User: A tryptophan lies among the helices of this site on a HEAT repeat protein from Prochlorococcus. How does a nanobody fit around it?

The target sequence is MTKNKDPNQESLAEIAIDPDVLARELALEIEIDPLEQIDEDVFLKGLNITQECDEALKMLKGNREERIQGLRIFCEYRDQRSFPLLLPLLDQPCPVERMSAVYALGRNPCPSAVQKLVCLLKTDDNAYVRRATAWSLANYDNQIVLEPLINALKNDVAAVRLWSSSSLAEIGNVSFENAQLAAEQLLISLKIDNESGVRSNCIWSLCRLYEKLNNTFQESFVDECTKIALFDKEPSVMEEAKTALDSMGMQGFYN

The starting nanobody is QVQLQESGGGLVQAGGSLRLSCAASGYTHGISAMAWYRQAPGKEREFVAAIRHRGSTKYADSVKGRFTISRDNAKNTVYLQMNSLKPEDTAVYYCAAAVRFPFFPFRYWGQGTQVTVSS

Modelled complex:
Amino acid sequence: MTKNKDPNQESLAEIAIDPDVLARELALEIEIDPLEQIDEDVFLKGLNITQECDEALKMLKGNREERIQGLRIFCEYRDQRSFPLLLPLLDQPCPVERMSAVYALGRNPCPSAVQKLVCLLKTDDNAYVRRATAWSLANYDNQIVLEPLINALKNDVAAVRLWSSSSLAEIGNVSFENAQLAAEQLLISLKIDNESGVRSNCIWSLCRLYEKLNNTFQESFVDECTKIALFDKEPSVMEEAKTALDSMGMQGFYN
Amino acid sequence: QVQLQESGGGLVQAGGSLRLSCAASGYTHGISAMAWYRQAPGKEREFVAAIRHRGSTKYADSVKGRFTISRDNAKNTVYLQMNSLKPEDTAVYYCAAAVRFPFFPFRYWGQGTQVTVSS
Repeated sequence: MTKNKDPNQESLAEIAIDPDVLARELALEIEIDPLEQIDEDVFLKGLNITQECDEALKMLKGNREERIQGLRIFCEYRDQRSFPLLLPLLDQPCPVERMSAVYALGRNPCPSAVQKLVCLLKTDDNAYVRRATAWSLANYDNQIVLEPLINALKNDVAAVRLWSSSSLAEIGNVSFENAQLAAEQLLISLKIDNESGVRSNCIWSLCRLYEKLNNTFQESFVDECTKIALFDKEPSVMEEAKTALDSMGMQGFYN
Repeated sequence: QVQLQESGGGLVQAGGSLRLSCAASGYTHGISAMAWYRQAPGKEREFVAAIRHRGSTKYADSVKGRFTISRDNAKNTVYLQMNSLKPEDTAVYYCAAAVRFPFFPFRYWGQGTQVTVSS
């Protein structure tokens, strides 16, 4: 029993979320088989997407519970009419609502949201909101996104580092200069991060950036993948390194 | 925006073979699974085959032993090798991809490619 002195305020507005719980939830997402959810696609259920979005727009104007229900629809479907309704929800006191609005703006990228999203990644007290933001910012083509993702990968909790490392593949790939800045931190994190999922994502992202990396970073990445393929104890990280070497025609480095 | 580009459909005689391809682009996070579905005229869309990022596969009973799904993870391209084709395999074949997401996979669909099997 974890009741506080003011349970109504805690239960209604602010939920304390343990960062280690977030890390365990990340591990559990692998247990959900996406193939088992294929027939739940609303797109397949008689093409009623327009009606679902119309109702969701009404829900976004309702009470908190209605707004959260509407936000789930915009996590799954794109509709530009949602943009003016989604933006104010980033300021809501409820972290579930902020998190849901961030995911909806990841599915519905709205250029005017980018500064608020960067602010949430840097400063939001709730790690679930920061995790959602790290995921969503990959869909935003704006230079101000790069440095906050690099800092989150370096300094935030495991679940935020995980999605920051993945998002840097897209954000780094915009230019040669961005690729070098992203790769510098991705290579450090690949070597030292204690979470295997983060290290695996660093390999994945560096592989996607590889052709834009200078020779020094390319050599460091290949050397590190070779060490991991031969000696890493985590099967998932080892297999990601082998996949990366295979894709570059370098199977001989670990056989 | 995630885009899925199918290719390889066409007309083939019963007993023949086709190889479908689907390339994913515009994704911002890794692809956790790719799949093929099909829809014959007047029927519901049905599952055909799927492959997860780590290589495990799943097949509909109606195609087991005749169809093989494979994946090139470096290119995020999935292939469906269809052998011993029957007229009842005639359908529009759709590629689907599940993109990684913290709670539920985001799903994307291709435009479809027609496969027609004549007797």

Expert: The structures and binding effects described here are all inferred by computation, not measured. That tryptophan, the target's Trp135, meets the binder's His29 from CDR1 and Arg100, Phe101, Pro102 and Phe106 from CDR3. Elsewhere, binder Ala33 and Tyr37 cover target Pro34, Leu35 and Ile38. Each round is compared with the parent sequence, the best design so far.

User: What happens on swapping phenylalanine 101 to glycine?

Expert: The swap is predicted to strengthen binding and joins the parent sequence. The ring rests against target Tyr103 and Trp135, whereas glycine only grazes Trp135 and Trp163. Binder Arg107 gains a salt bridge to target Glu76, though other contacts disappear. Glycine may let CDR3 settle differently, but the contacts do not clearly explain the gain.

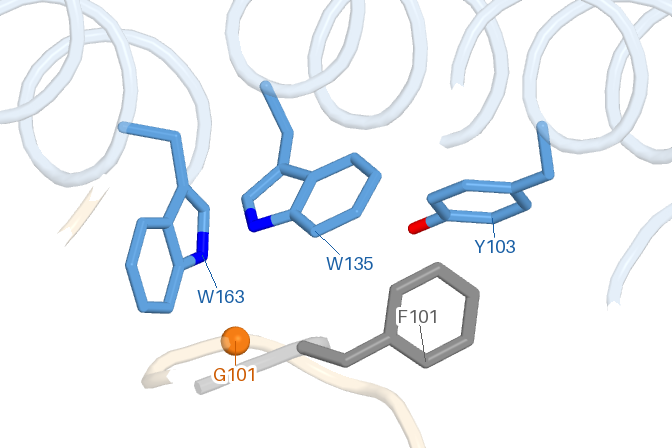
Phenylalanine 101 to glycine, with the old side chain in gray, the new residue in orange and target Tyr103, Trp135 and Trp163 in blue. Throughout, dashed lines are the polar contacts of just the one model drawn; the text follows the consensus of the predictions, so the two can differ.

User: And alanine 50 to glycine, in CDR2?

Expert: It comes out ahead in the prediction and is kept. Either residue only brushes target Leu35. The binder shifts, bringing its Phe104 against target Cys75 and its Trp109 away from target Phe43, so the benefit may be indirect.

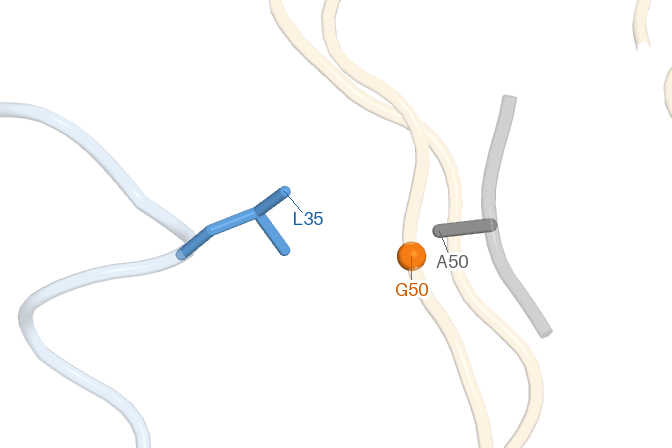
Alanine 50 to glycine, beside target Leu35.

User: What about arginine 52 to tyrosine in CDR2, with arginine 107 to serine in CDR3?

Expert: Together they are predicted to weaken binding, so the parent sequence stands. Binder Arg52 forms salt bridges with target Asp33 and Glu36, and binder Arg107 with target Asp41 and Glu76. In the shifted pose, tyrosine lies against target Asp33 and Pro34, while serine hardly reaches the target. Losing charge pairing on this acidic surface is a plausible cost, but the swaps cannot be judged separately.

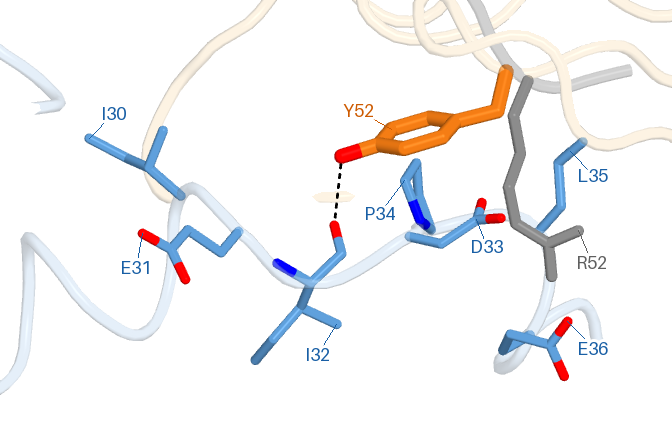
Arginine 52 to tyrosine, near target Asp33, Pro34, Leu35 and Glu36.

User: How do histidine 29 to phenylalanine and arginine 107 to proline fare together?

Expert: They come out far behind in the prediction and are dropped. Binder His29 nestles among target Trp135, Ala138, Trp163, Ser166 and Ser167, hydrogen bonding to Ser166 and the Trp135 backbone. Phenylalanine cannot make those bonds, and proline lacks arginine's charge. The variant has no reliable modelled placement, so either loss could matter.

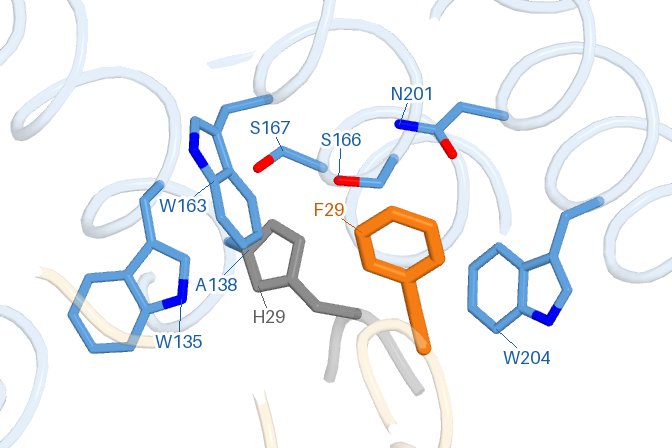
Histidine 29 to phenylalanine, among target Trp135, Trp163 and Ser166.

User: What does proline 102 to asparagine do?

Expert: It is predicted to weaken binding greatly and is not kept. This CDR3 proline sits against target Tyr103, Arg131, Trp135 and Trp163. Its rigid, nonpolar ring probably suits those aromatic walls better than a flexible amide, although the variant's own contacts are too uncertain to read.

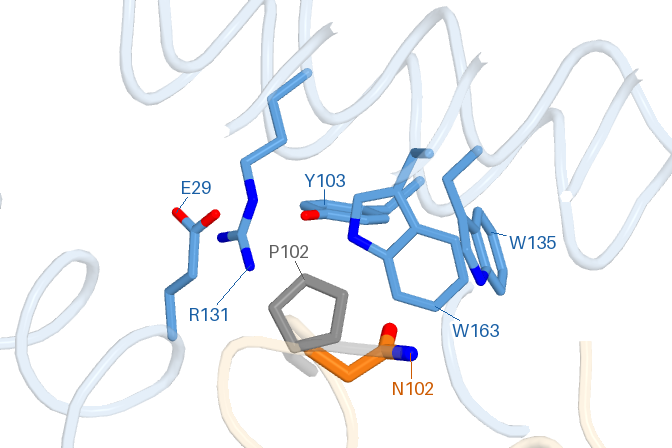
Proline 102 to asparagine, with target Tyr103, Arg131, Trp135 and Trp163.

User: Suppose proline 102 to asparagine comes with phenylalanine 103 to valine.

Expert: That pair also falls far behind the parent sequence in the prediction, again without a dependable pose. Binder Phe103 has no consistent target contact in the parent sequence, and shrinking it does not make up for losing the neighbouring proline.

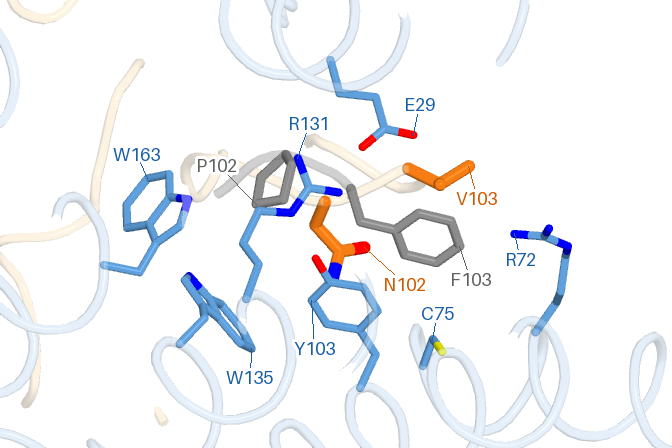
Proline 102 to asparagine and phenylalanine 103 to valine, overlaid on the earlier pose near target Tyr103, Arg131 and Trp135.

User: What about changing glycine 101 to phenylalanine, as at the start?

Expert: Predicted binding is essentially unchanged, and glycine stays. The ring regains target Tyr103 and Trp135, while binder Arg107 loses its salt bridge to target Glu76. Such gains and losses may cancel. With Gly50 now present, glycine's earlier advantage at 101 is no longer evident.

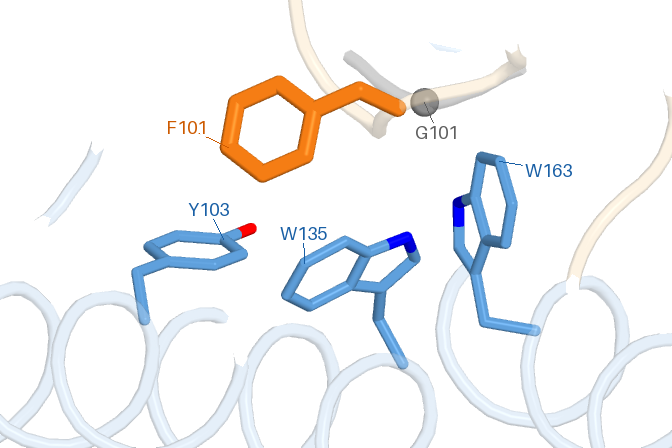
Glycine 101 to phenylalanine, beside target Tyr103, Trp135 and Trp163.

User: And a round with histidine 29 to phenylalanine alone?

Expert: It is predicted to weaken binding sharply and is rejected. No trustworthy pose emerges, even with binder Arg107 intact. An aromatic ring is apparently insufficient here, which suggests that histidine's hydrogen bonds to target Ser166 and Trp135, or its smaller size, matter.

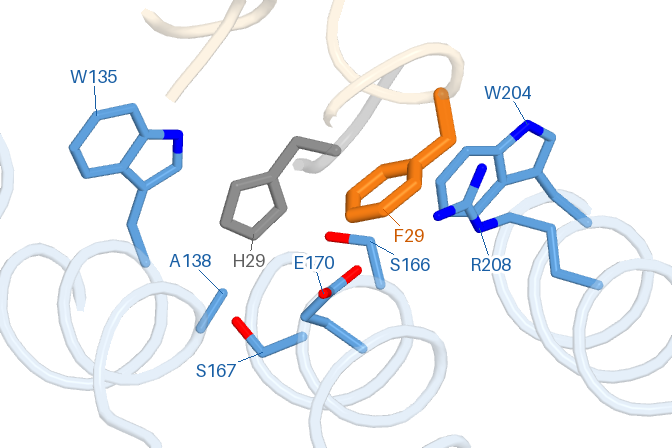
Histidine 29 to phenylalanine, overlaid on the earlier pose near target Trp135, Ala138 and Ser166.

User: What follows from tyrosine 27 to alanine in CDR1, plus arginine 107 to leucine?

Expert: This pair comes out ahead in the prediction and enters the parent sequence. Tyr27 only skims target Glu170 and Arg208; as the pose shifts, alanine tucks against target Ala138, Asn139 and Glu170. Leucine gives up the salt bridges but lies against target Ile38 and Asp41, keeping a backbone hydrogen bond to the target's own Arg107. Binder Tyr37 and Ala96 also gain contact with target Val42 and Ile38, respectively. Closer nonpolar packing may outweigh the lost charge pairing, but neither swap can take the credit alone.

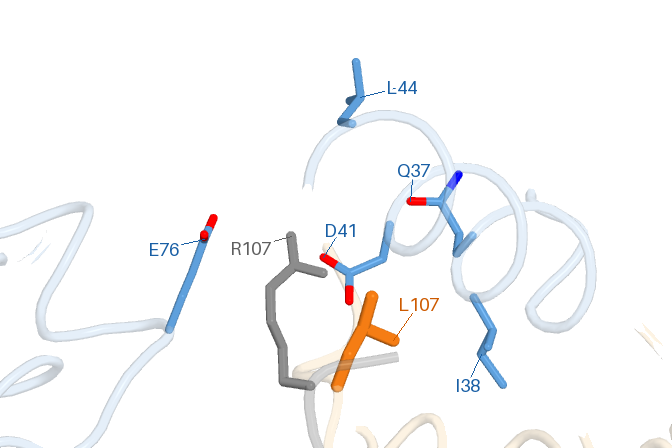
Arginine 107 to leucine, near target Ile38, Asp41 and Glu76.

User: How about alanine 33 to tyrosine in CDR1, with tyrosine 108 to glutamine in CDR3?

Expert: The prediction puts them far behind, and neither is kept. Ala33 fits against target Pro34 and Leu35, whereas tyrosine reaches Ile38 and Phe43. The binder moves, and its framework Tyr37 loses target Ile38 and a hydrogen bond to the Asp39 backbone. At binder position 108, a hydrogen bond replaces packing against target Arg107. Bulk at 33 may displace the binder, though both swaps could contribute.

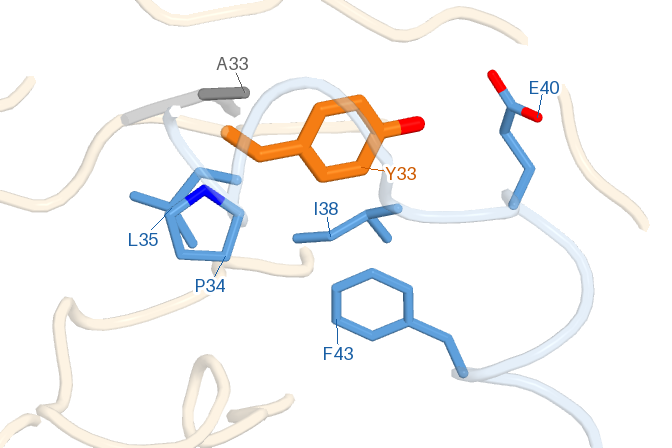
Alanine 33 to tyrosine, with target Pro34, Leu35, Ile38 and Phe43.

User: What does serine 32 to glutamate do?

Expert: It is predicted to weaken binding, so serine stays. Both residues touch target Pro34 from CDR1, and binder Ala27 loses contact with target Asn139. Negative charge may be unwelcome near this acidic stretch, but the contacts explain little.

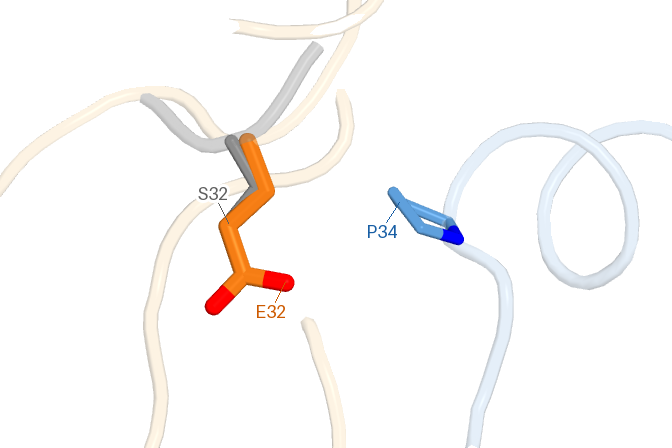
Serine 32 to glutamate, beside target Pro34.

User: And proline 102 to aspartate?

Expert: That swap comes out far behind in the prediction and is discarded. Aspartate keeps target Trp135 but loses Tyr103, Arg131 and Trp163, and the shifted pose pulls binder Ala27 from its partners. As with asparagine, a polar side chain seems a poor substitute for proline's ring.

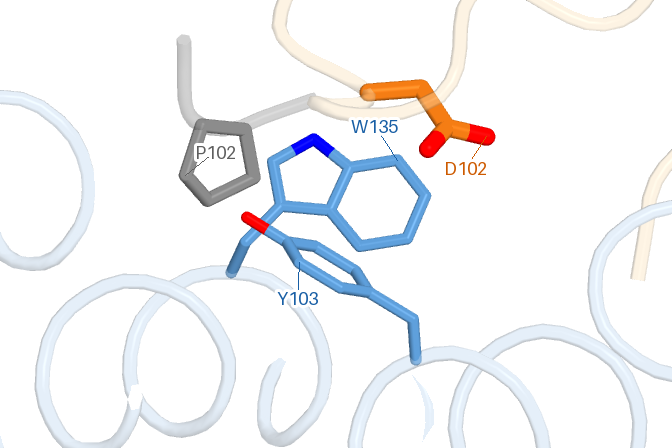
Proline 102 to aspartate, with the old binder overlaid on the new pose beside target Tyr103 and Trp135.

User: What about alanine 33 to methionine?

Expert: Binding is predicted to weaken, and alanine remains. Methionine leaves target Pro34 and Leu35 for Ile38, while binder Tyr37 loses its hold on target Ile38 and the Asp39 backbone. The shift resembles the one with tyrosine at 33, suggesting that larger side chains lack room.

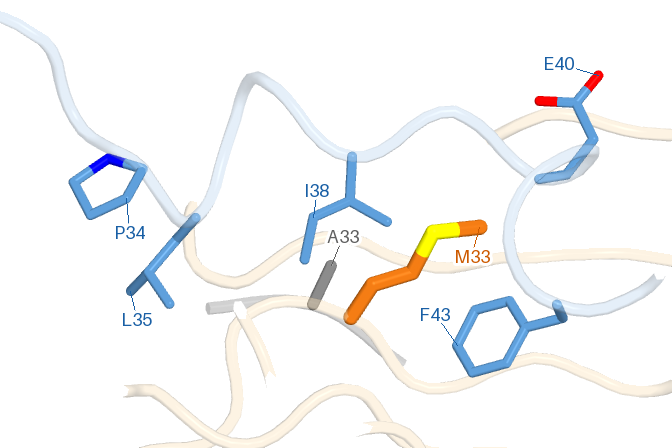
Alanine 33 to methionine, near target Pro34, Leu35 and Ile38.

User: How do histidine 29 to isoleucine and arginine 100 to isoleucine fare?

Expert: They are predicted to weaken binding severely, leaving the parent sequence unchanged. Isoleucine can reproduce neither His29's side-chain hydrogen bonds nor Arg100's salt bridge to target Glu29 and hydrogen bond to target Asn201. Those losses are plausible causes, but the variant cannot be placed reliably, and each swap's share is unknown.

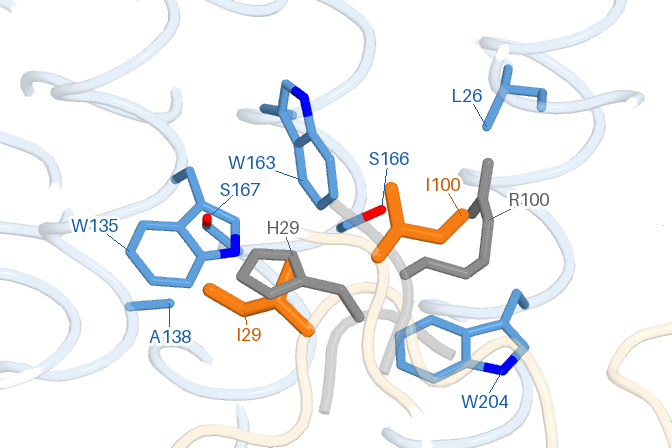
Histidine 29 to isoleucine and arginine 100 to isoleucine, with target Trp135, Trp163 and Ser166.

User: Which design is best overall?

Expert: The one carrying Ala27, Gly50, Gly101 and Leu107 comes out far ahead of the start in the prediction, with moderate confidence in its modelled interface.

Its sequence is QVQLQESGGGLVQAGGSLRLSCAASGATHGISAMAWYRQAPGKEREFVAGIRHRGSTKYADSVKGRFTISRDNAKNTVYLQMNSLKPEDTAVYYCAAAVRGPFFPFLYWGQGTQVTVSS

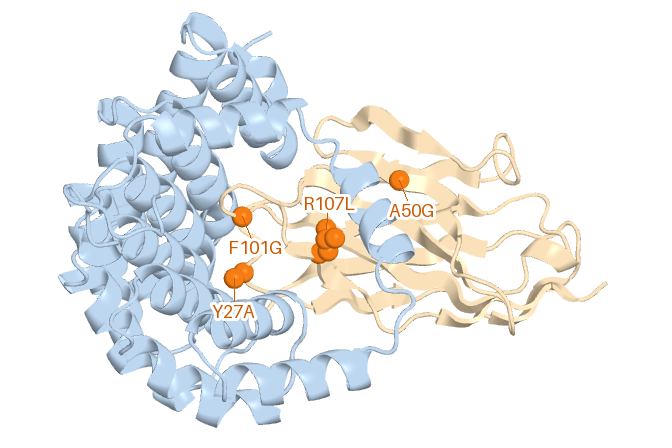
The whole final complex, with the target in pale blue, the binder in pale orange and side chains that differ from the start as orange spheres.

User: What does this target want from a binder?

Expert: Around target Trp135 and Trp163, the predictions favor a hydrogen-bonding histidine at binder position 29 and a compact proline at 102. Against target Pro34 and Leu35, they favor a small alanine at 33, which appears to let binder Tyr37 stay on target Ile38. Binder Arg52 and Arg100 pair with target acids in the best design, though neither is tested alone. Glycine is favored at 50, as is alanine at 27 combined with leucine at 107, while 101 tolerates glycine or phenylalanine. The predictions argue against nonpolar replacements at 29, asparagine or aspartate at 102, bulk at 33 and glutamate at 32.